The target is the chromosome partition protein of Streptococcus dysgalactiae.

Target sequence: MKESFKTNIEHSYDENYMEEVVRQTLALSNEKGNLMIEYDSLINKGHKLSVPVERNELAEYNLQDLKQIVKDLQSSRR

Starting nanobody, numbered sequentially: QVKLEESGGGLVQAGGSLRLSCAASGRTFITDIMGWFRQTPGKERELVAAISRSSGHTHYADSVKGRFTISRDNAKSTVYLQMNSLKPEDTAVYYCAAISIIRNIAYWGPGTQVTVSS

Co-folded model of the target and the binder:
Amino acid sequence: MKESFKTNIEHSYDENYMEEVVRQTLALSNEKGNLMIEYDSLINKGHKLSVPVERNELAEYNLQDLKQIVKDLQSSRR
Amino acid sequence: QVKLEESGGGLVQAGGSLRLSCAASGRTFITDIMGWFRQTPGKERELVAAISRSSGHTHYADSVKGRFTISRDNAKSTVYLQMNSLKPEDTAVYYCAAISIIRNIAYWGPGTQVTVSS
């Protein structure tokens, strides 16, 4: 979450840079959507996190944090 | 959360012009790029134009370069797409998007139909 956004934008006035960043972000957004579906499935099966996360906050996590949340949820069934 | 609502679509003759607007509300400060996409039935949404939030740099698809202009009014949190010299192949549903690179997410409006008759 560091300097990469600032550096990427300032580095590229190339006509194609913004298109590439948009395409990559949309692909990552789709991957997050799949993780949120899996999250909902696990909740419906009775899994619970030890530290609760509000469902309406999931979209605000970046991909890596959301992956970790779902992984923790997968291991939580007891 | 970011909410987007498009307006300005409609029916226009080839060679004509339309101006689309996208009003953004909510936590708009979390987004880095605003853009316009379009979609025809059976195809994926394609990027038409984008503008960076902080620097105002723009990008256009080759098919619209020279005919379309993206701009924004920072005070109103609104992004515009001026569409000139419209062609029948520009017919599509046009979607506004607000993109957060850091959060890996896109927020979408419901879309507005643009129909260009020959």

All structures and binding outcomes here are computed predictions, not measurements.

Problem 1. Could tyrosine in place of both Ile51 and His57, with methionine in place of Ile101, boost the nanobody's affinity?

Solution. No, predicted binding falls. Originally, Ile51 and His57 in CDR2 graze target Met18 and rest against target Tyr13, respectively, while Ile101 in CDR3 meets target Val21. The mutant has no reliable placement, so contacts cannot explain the loss. The starting sequence remains the working design.

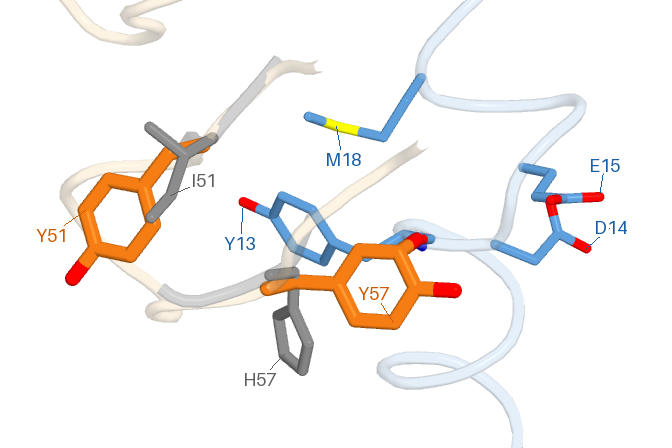
Tyrosines at binder positions 51 and 57 near target Tyr13 and Met18, with old side chains gray, new ones orange and target residues blue. Dashes in these pictures mark polar contacts in a single prediction; the text counts only contacts that most of the models share.

Problem 2. Do valine in place of Ile33 and Ile51, and asparagine in place of Ser52, compromise binding?

Solution. Yes, modelled binding is compromised. Ile33 in CDR1 lies against target Val22, whereas Ile51 and Ser52 only brush target Met18. Shortening Ile33 may loosen a hydrophobic contact, but the mutant's position is too uncertain to tell.

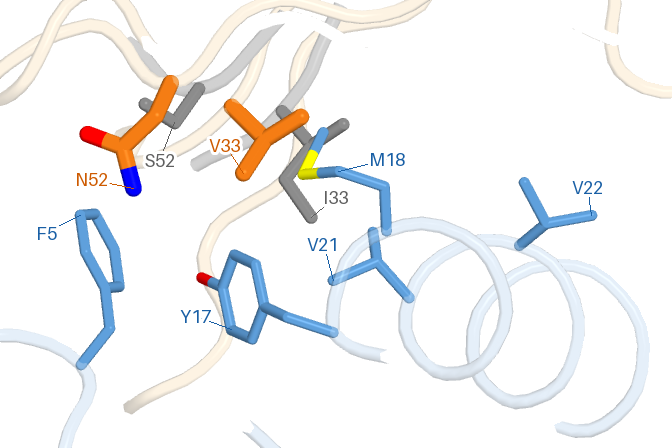
Valine and asparagine at binder positions 33 and 52, near target Met18 and Val22.

Problem 3. Does binding survive proline in place of Ile33, lysine in place of Ser55 and glutamine in place of Arg103?

Solution. No, it is predicted to weaken greatly. In the working design, Ile33 meets target Val22, and Ser55 in CDR2 has no lasting partner. Arg103 in CDR3 forms a salt bridge with target Glu60 and a backbone hydrogen bond to target Lys32. Proline might distort CDR1, but with no dependable structure, the cause stays open.

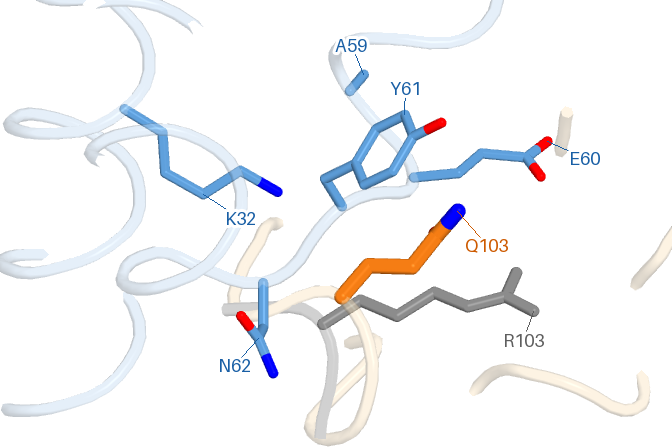
Glutamine at binder position 103, overlaid on the earlier pose near target Lys32 and Glu60.

Problem 4. Would you expect tyrosine in place of His57, with tryptophan in place of both Ile102 and Asn104, to help engagement?

Solution. No, it is expected to hinder engagement severely. In CDR3, Ile102 skims target Asn62, while Asn104 sits against target Leu28 and hydrogen-bonds to the backbone of target Leu63. Tryptophan may be too bulky here, though the mutant yields no trustworthy arrangement to inspect.

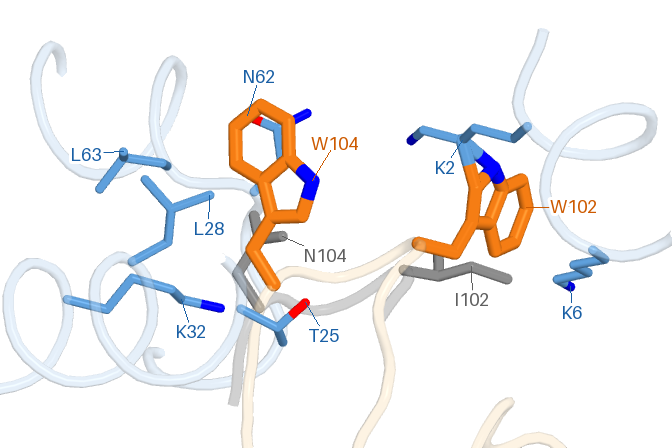
Tryptophans at binder positions 102 and 104, near target Leu28, Asn62 and Leu63.

Problem 5. With glutamine in place of Ser52, glycine in place of Asn104 and leucine in place of Ile105, is the binder better, worse or equivalent?

Solution. Better, by prediction, and this becomes the working design. Gly104 gives up the contacts with target Leu28 and Leu63 for a hydrogen bond between its backbone and that of target Ser29. Losing the side chain plausibly lets the loop approach the helix. Leu105 keeps the contact with target Ala59, and Gln52 grazes target Ile9 and Met18. No change can be credited alone.

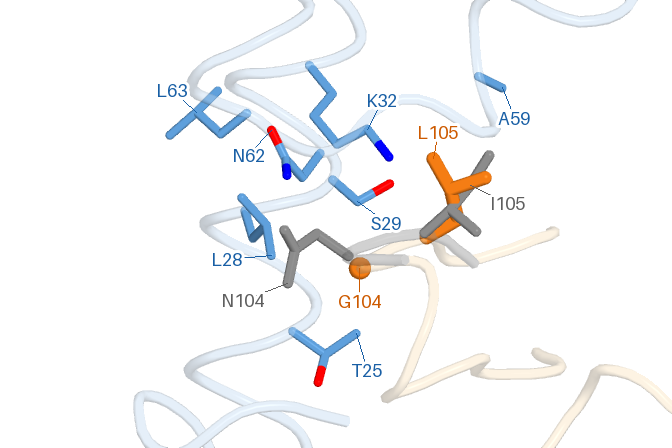
Glycine and leucine at binder positions 104 and 105, near target Leu28, Ser29 and Ala59.

Problem 6. Does a mutant with threonine in place of His57 and phenylalanine in place of both Ile101 and Ile102 outperform the working design?

Solution. No, it is predicted to underperform. His57 hydrogen-bonds to target Ser12 and leans on Tyr13, whereas Thr57 simply rests against target Ser12 and Met18. Phe101 still meets target Val21 and Phe102 reaches target Ile9, but Arg103 loses its packing against target Glu60. The added aromatic surface apparently fails to repay these losses.

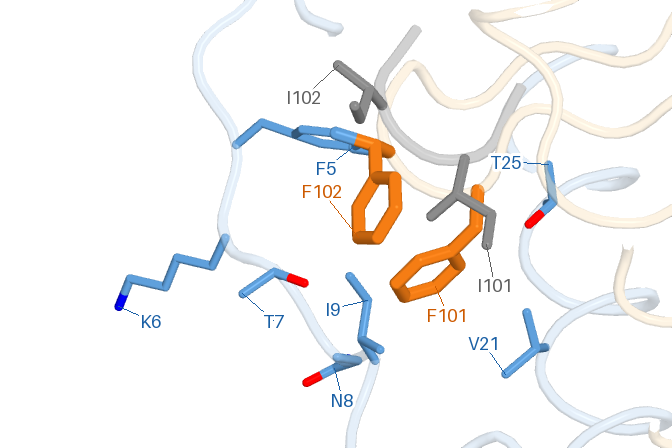
Phenylalanines at binder positions 101 and 102, near target Ile9 and Val21.

Problem 7. Could threonine in place of Ile102 boost affinity?

Solution. No, computed binding stays about level. Neither side chain holds a lasting contact with the target, which probably explains the tolerance for a polar group. Ile102 stays.

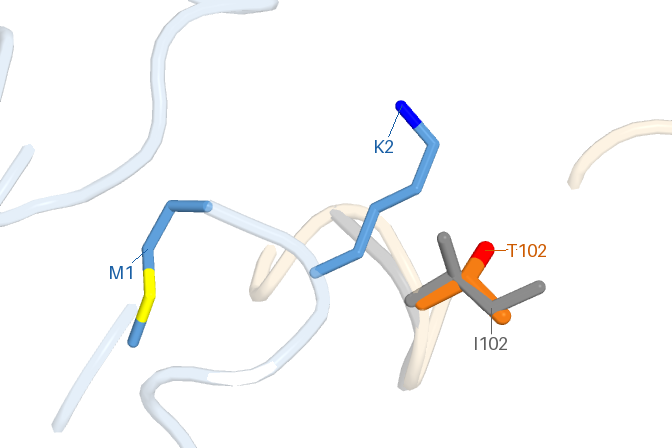
Threonine at binder position 102, with target Met1 and Lys2.

Problem 8. Does aspartate in place of Thr58 compromise binding?

Solution. No, predicted binding is essentially intact. This CDR2 position has no steady partner before or after, so the new charge seems to matter little. The working design keeps Thr58.

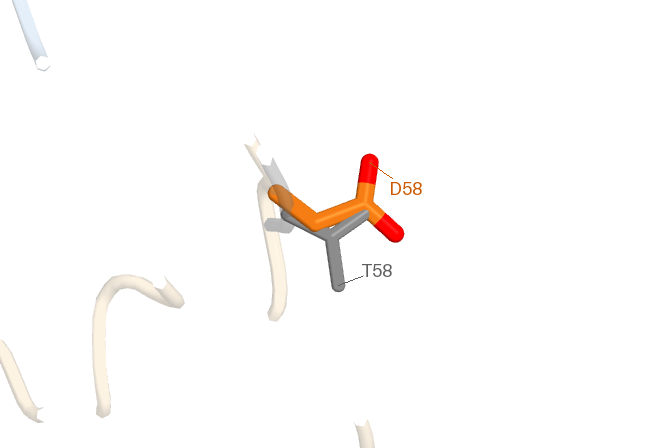
Aspartate at binder position 58, with no target residue close enough to draw.

Problem 9. Does binding survive phenylalanine in place of His57, alanine in place of Gly104 and isoleucine in place of Leu105?

Solution. No, it weakens in the model. Phe57 contacts target Tyr13 and Met18 but lacks the hydrogen bond to Ser12. Ala104 touches target Leu28 and loses the backbone bond to Ser29. Ile105 still meets target Ala59, while Arg103 no longer packs against target Glu60. Trading hydrogen bonds for nonpolar contacts may be the cost.

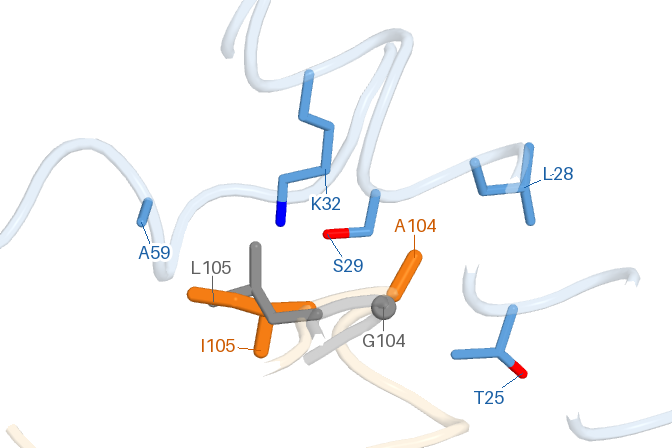
Alanine and isoleucine at binder positions 104 and 105, near target Leu28, Ser29 and Ala59.

Problem 10. Would you expect tyrosine in place of Ile99, glutamate in place of Arg103 and asparagine in place of Ala106 to help engagement?

Solution. No, predicted engagement is far poorer. In the working design's CDR3, Ile99 covers target Val22 and Thr25, Arg103 pairs with target Glu60, and the Ala106 backbone bonds to target Ser29. Tyrosine could crowd the helix and glutamate could repel Glu60, but without a credible mutant pose these remain guesses.

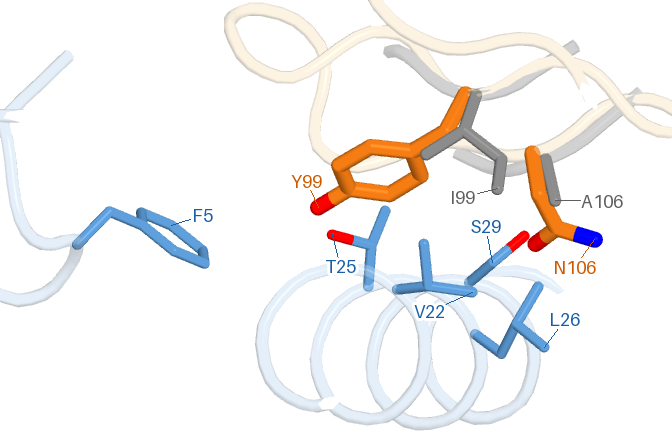
Tyrosine and asparagine at binder positions 99 and 106, overlaid on the earlier pose near target Val22, Thr25 and Ser29.

Problem 11. With phenylalanine in place of His57, proline in place of His59 and glutamine in place of Gly104, is the binder better, worse or equivalent?

Solution. Worse, as modelled. Phe57 leaves target Ser12 and Tyr13 for Asp14, Glu15 and Met18. Nearby in CDR2, Pro59 touches target Glu15 and Met18 but loses histidine's hydrogen bond to the Glu15 backbone and its contact with Glu19. Gln104 reaches target Leu28 and Asn62, and bonds to the Leu63 backbone instead of Ser29. Any of these exchanges could be responsible.

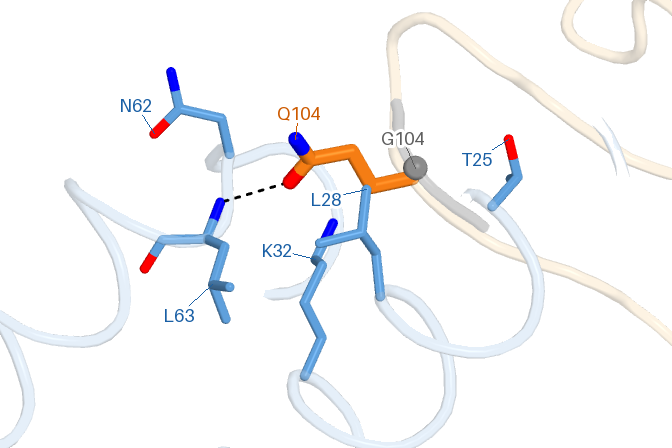
Glutamine at binder position 104, near target Leu28, Asn62 and Leu63.

Problem 12. Does a mutant with serine in place of His57, phenylalanine in place of Arg103 and valine in place of Ala106 outperform the working design?

Solution. Yes, it is predicted to, and all three changes carry forward. Val106 keeps the backbone bond to target Ser29 and adds packing against target Thr25, Leu26 and Ser29. Phe103 forfeits the salt bridge but still lies against target Glu60 and bonds through its backbone to target Lys32. Ser57 gives up target Ser12 and Tyr13, only brushing Met18. Valine's fuller fit against the helix may outweigh the losses, though it is not tested alone.

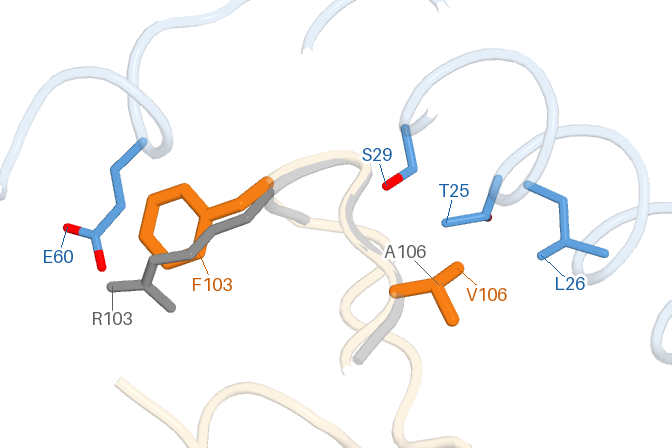
Phenylalanine and valine at binder positions 103 and 106, near target Thr25, Leu26, Ser29 and Glu60.

Problem 13. Could glutamine in place of Phe103 boost affinity?

Solution. Yes, computed binding rises, and Gln103 joins the working design. It retains the backbone bond to target Lys32 and hydrogen-bonds to target Glu60, while Leu105 gains contacts with target Ser29 and Lys32. An amide probably suits a carboxylate better than a nonpolar ring does. The loss in Problem 3 may therefore reflect glutamine's companion changes or the different background.

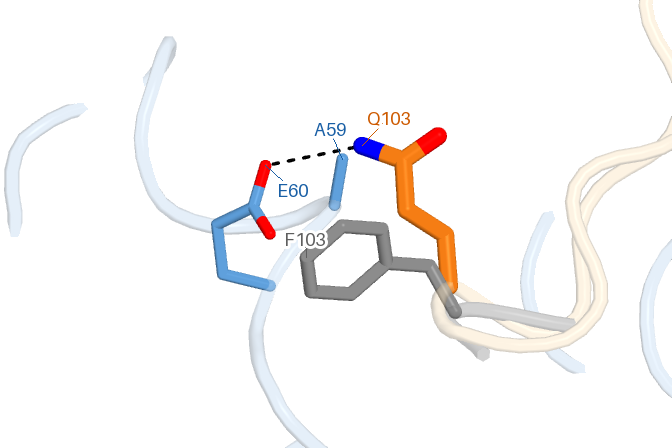
Glutamine at binder position 103, near target Ala59 and Glu60.

Problem 14. Does aspartate in place of Thr58 compromise binding in this newer working design?

Solution. No, modelled binding is about the same. Thr58's faint touch on target Met18 disappears, as does His59's packing against target Glu15, apparently at little cost. Thr58 is retained.

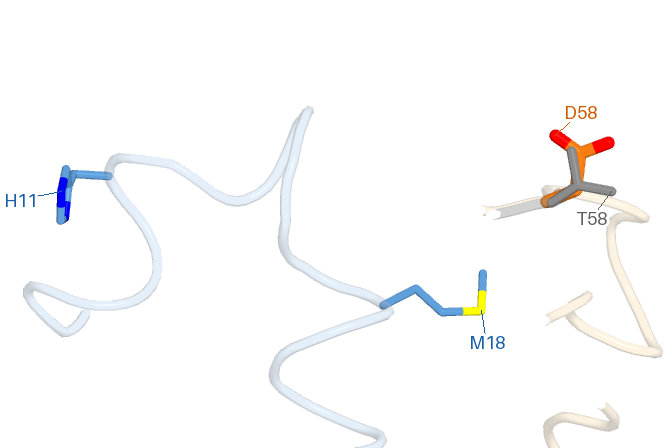
Aspartate at binder position 58, with target His11 and Met18.

Problem 15. Does binding survive valine in place of Ile101?

Solution. Yes, it is predicted to stay roughly intact. Both residues rest against target Val21, so the shorter branched side chain seems sufficient. With no clear gain, Ile101 stays.

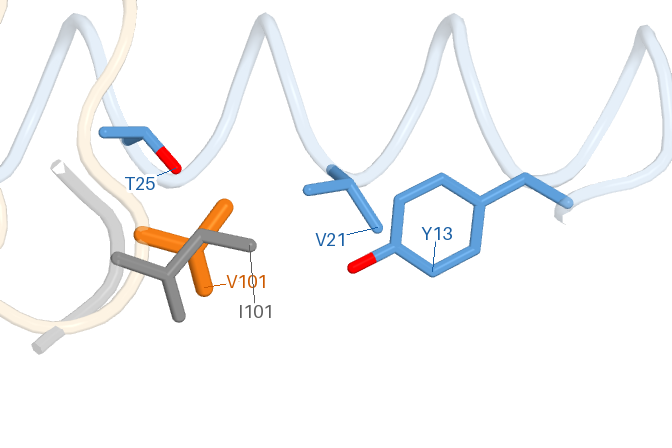
Valine at binder position 101, near target Tyr13, Val21 and Thr25.

Problem 16. Would you expect isoleucine in place of Thr31, tyrosine in place of Asp32 and asparagine in place of Ser57 to help engagement?

Solution. No, engagement is expected to suffer badly. CDR1 positions 31 and 32 have no lasting target contact in either form, and Asn57 grazes target Met18 as serine does. However, the unchanged Ile33 loses its hold on target Val22, suggesting that its new neighbours reshape the loop. The changes are dropped.

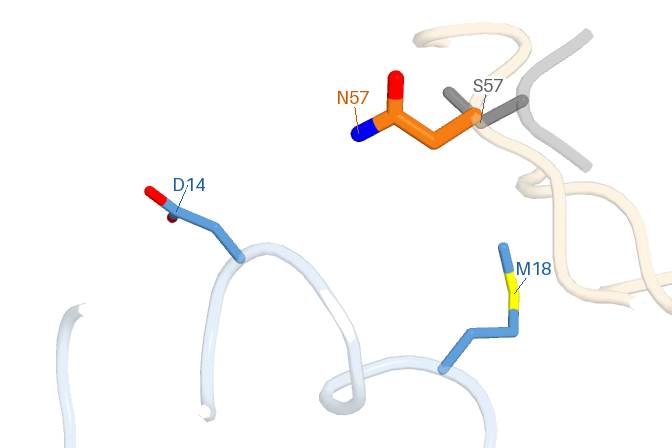
Asparagine at binder position 57, near target Asp14 and Met18.

The best design is the mutant from Problem 13, carrying Gln52, Ser57, Gln103, Gly104, Leu105 and Val106. It is predicted to bind far better than the starting nanobody, with moderate confidence in the modelled interface.

Final sequence: QVKLEESGGGLVQAGGSLRLSCAASGRTFITDIMGWFRQTPGKERELVAAIQRSSGSTHYADSVKGRFTISRDNAKSTVYLQMNSLKPEDTAVYYCAAISIIQGLVYWGPGTQVTVSS

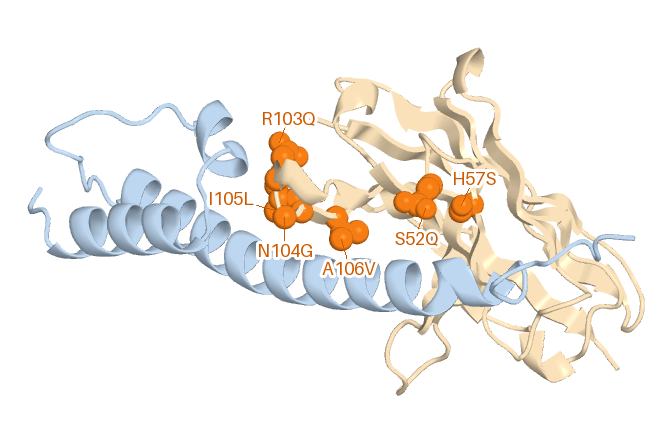
The final complex, with the target pale blue, the binder pale orange and side chains that differ from the start as orange spheres.

The predictions favor a binder that covers the target's helical stretch from Met18 to Leu26 with hydrophobic side chains. Binder Ile33 and Ile99 meet target Val22, isoleucine or valine at 101 meets target Val21, and framework Phe37 and Trp108 meet target Leu26. Around this patch, binder His59 lies against target Glu15, Met18 and Glu19, while binder Lys65 and Arg27 form salt bridges with target Glu15 and Glu60, respectively.

In CDR3, they favor glutamine at 103 as a hydrogen-bond donor to target Glu60, glycine at 104 for backbone bonding to target Ser29, and aliphatic packing from Leu105 and Val106. Binder positions 58 and 102 tolerate the polar changes tried but gain nothing from them.

The cautions are less certain, since they come from combined changes. The predictions argue against disturbing binder Ile33 or the CDR1 residues just before it, giving position 104 a side chain, putting phenylalanine or tyrosine at 57, adding bulk at 99, or facing target Glu60 with a negative charge.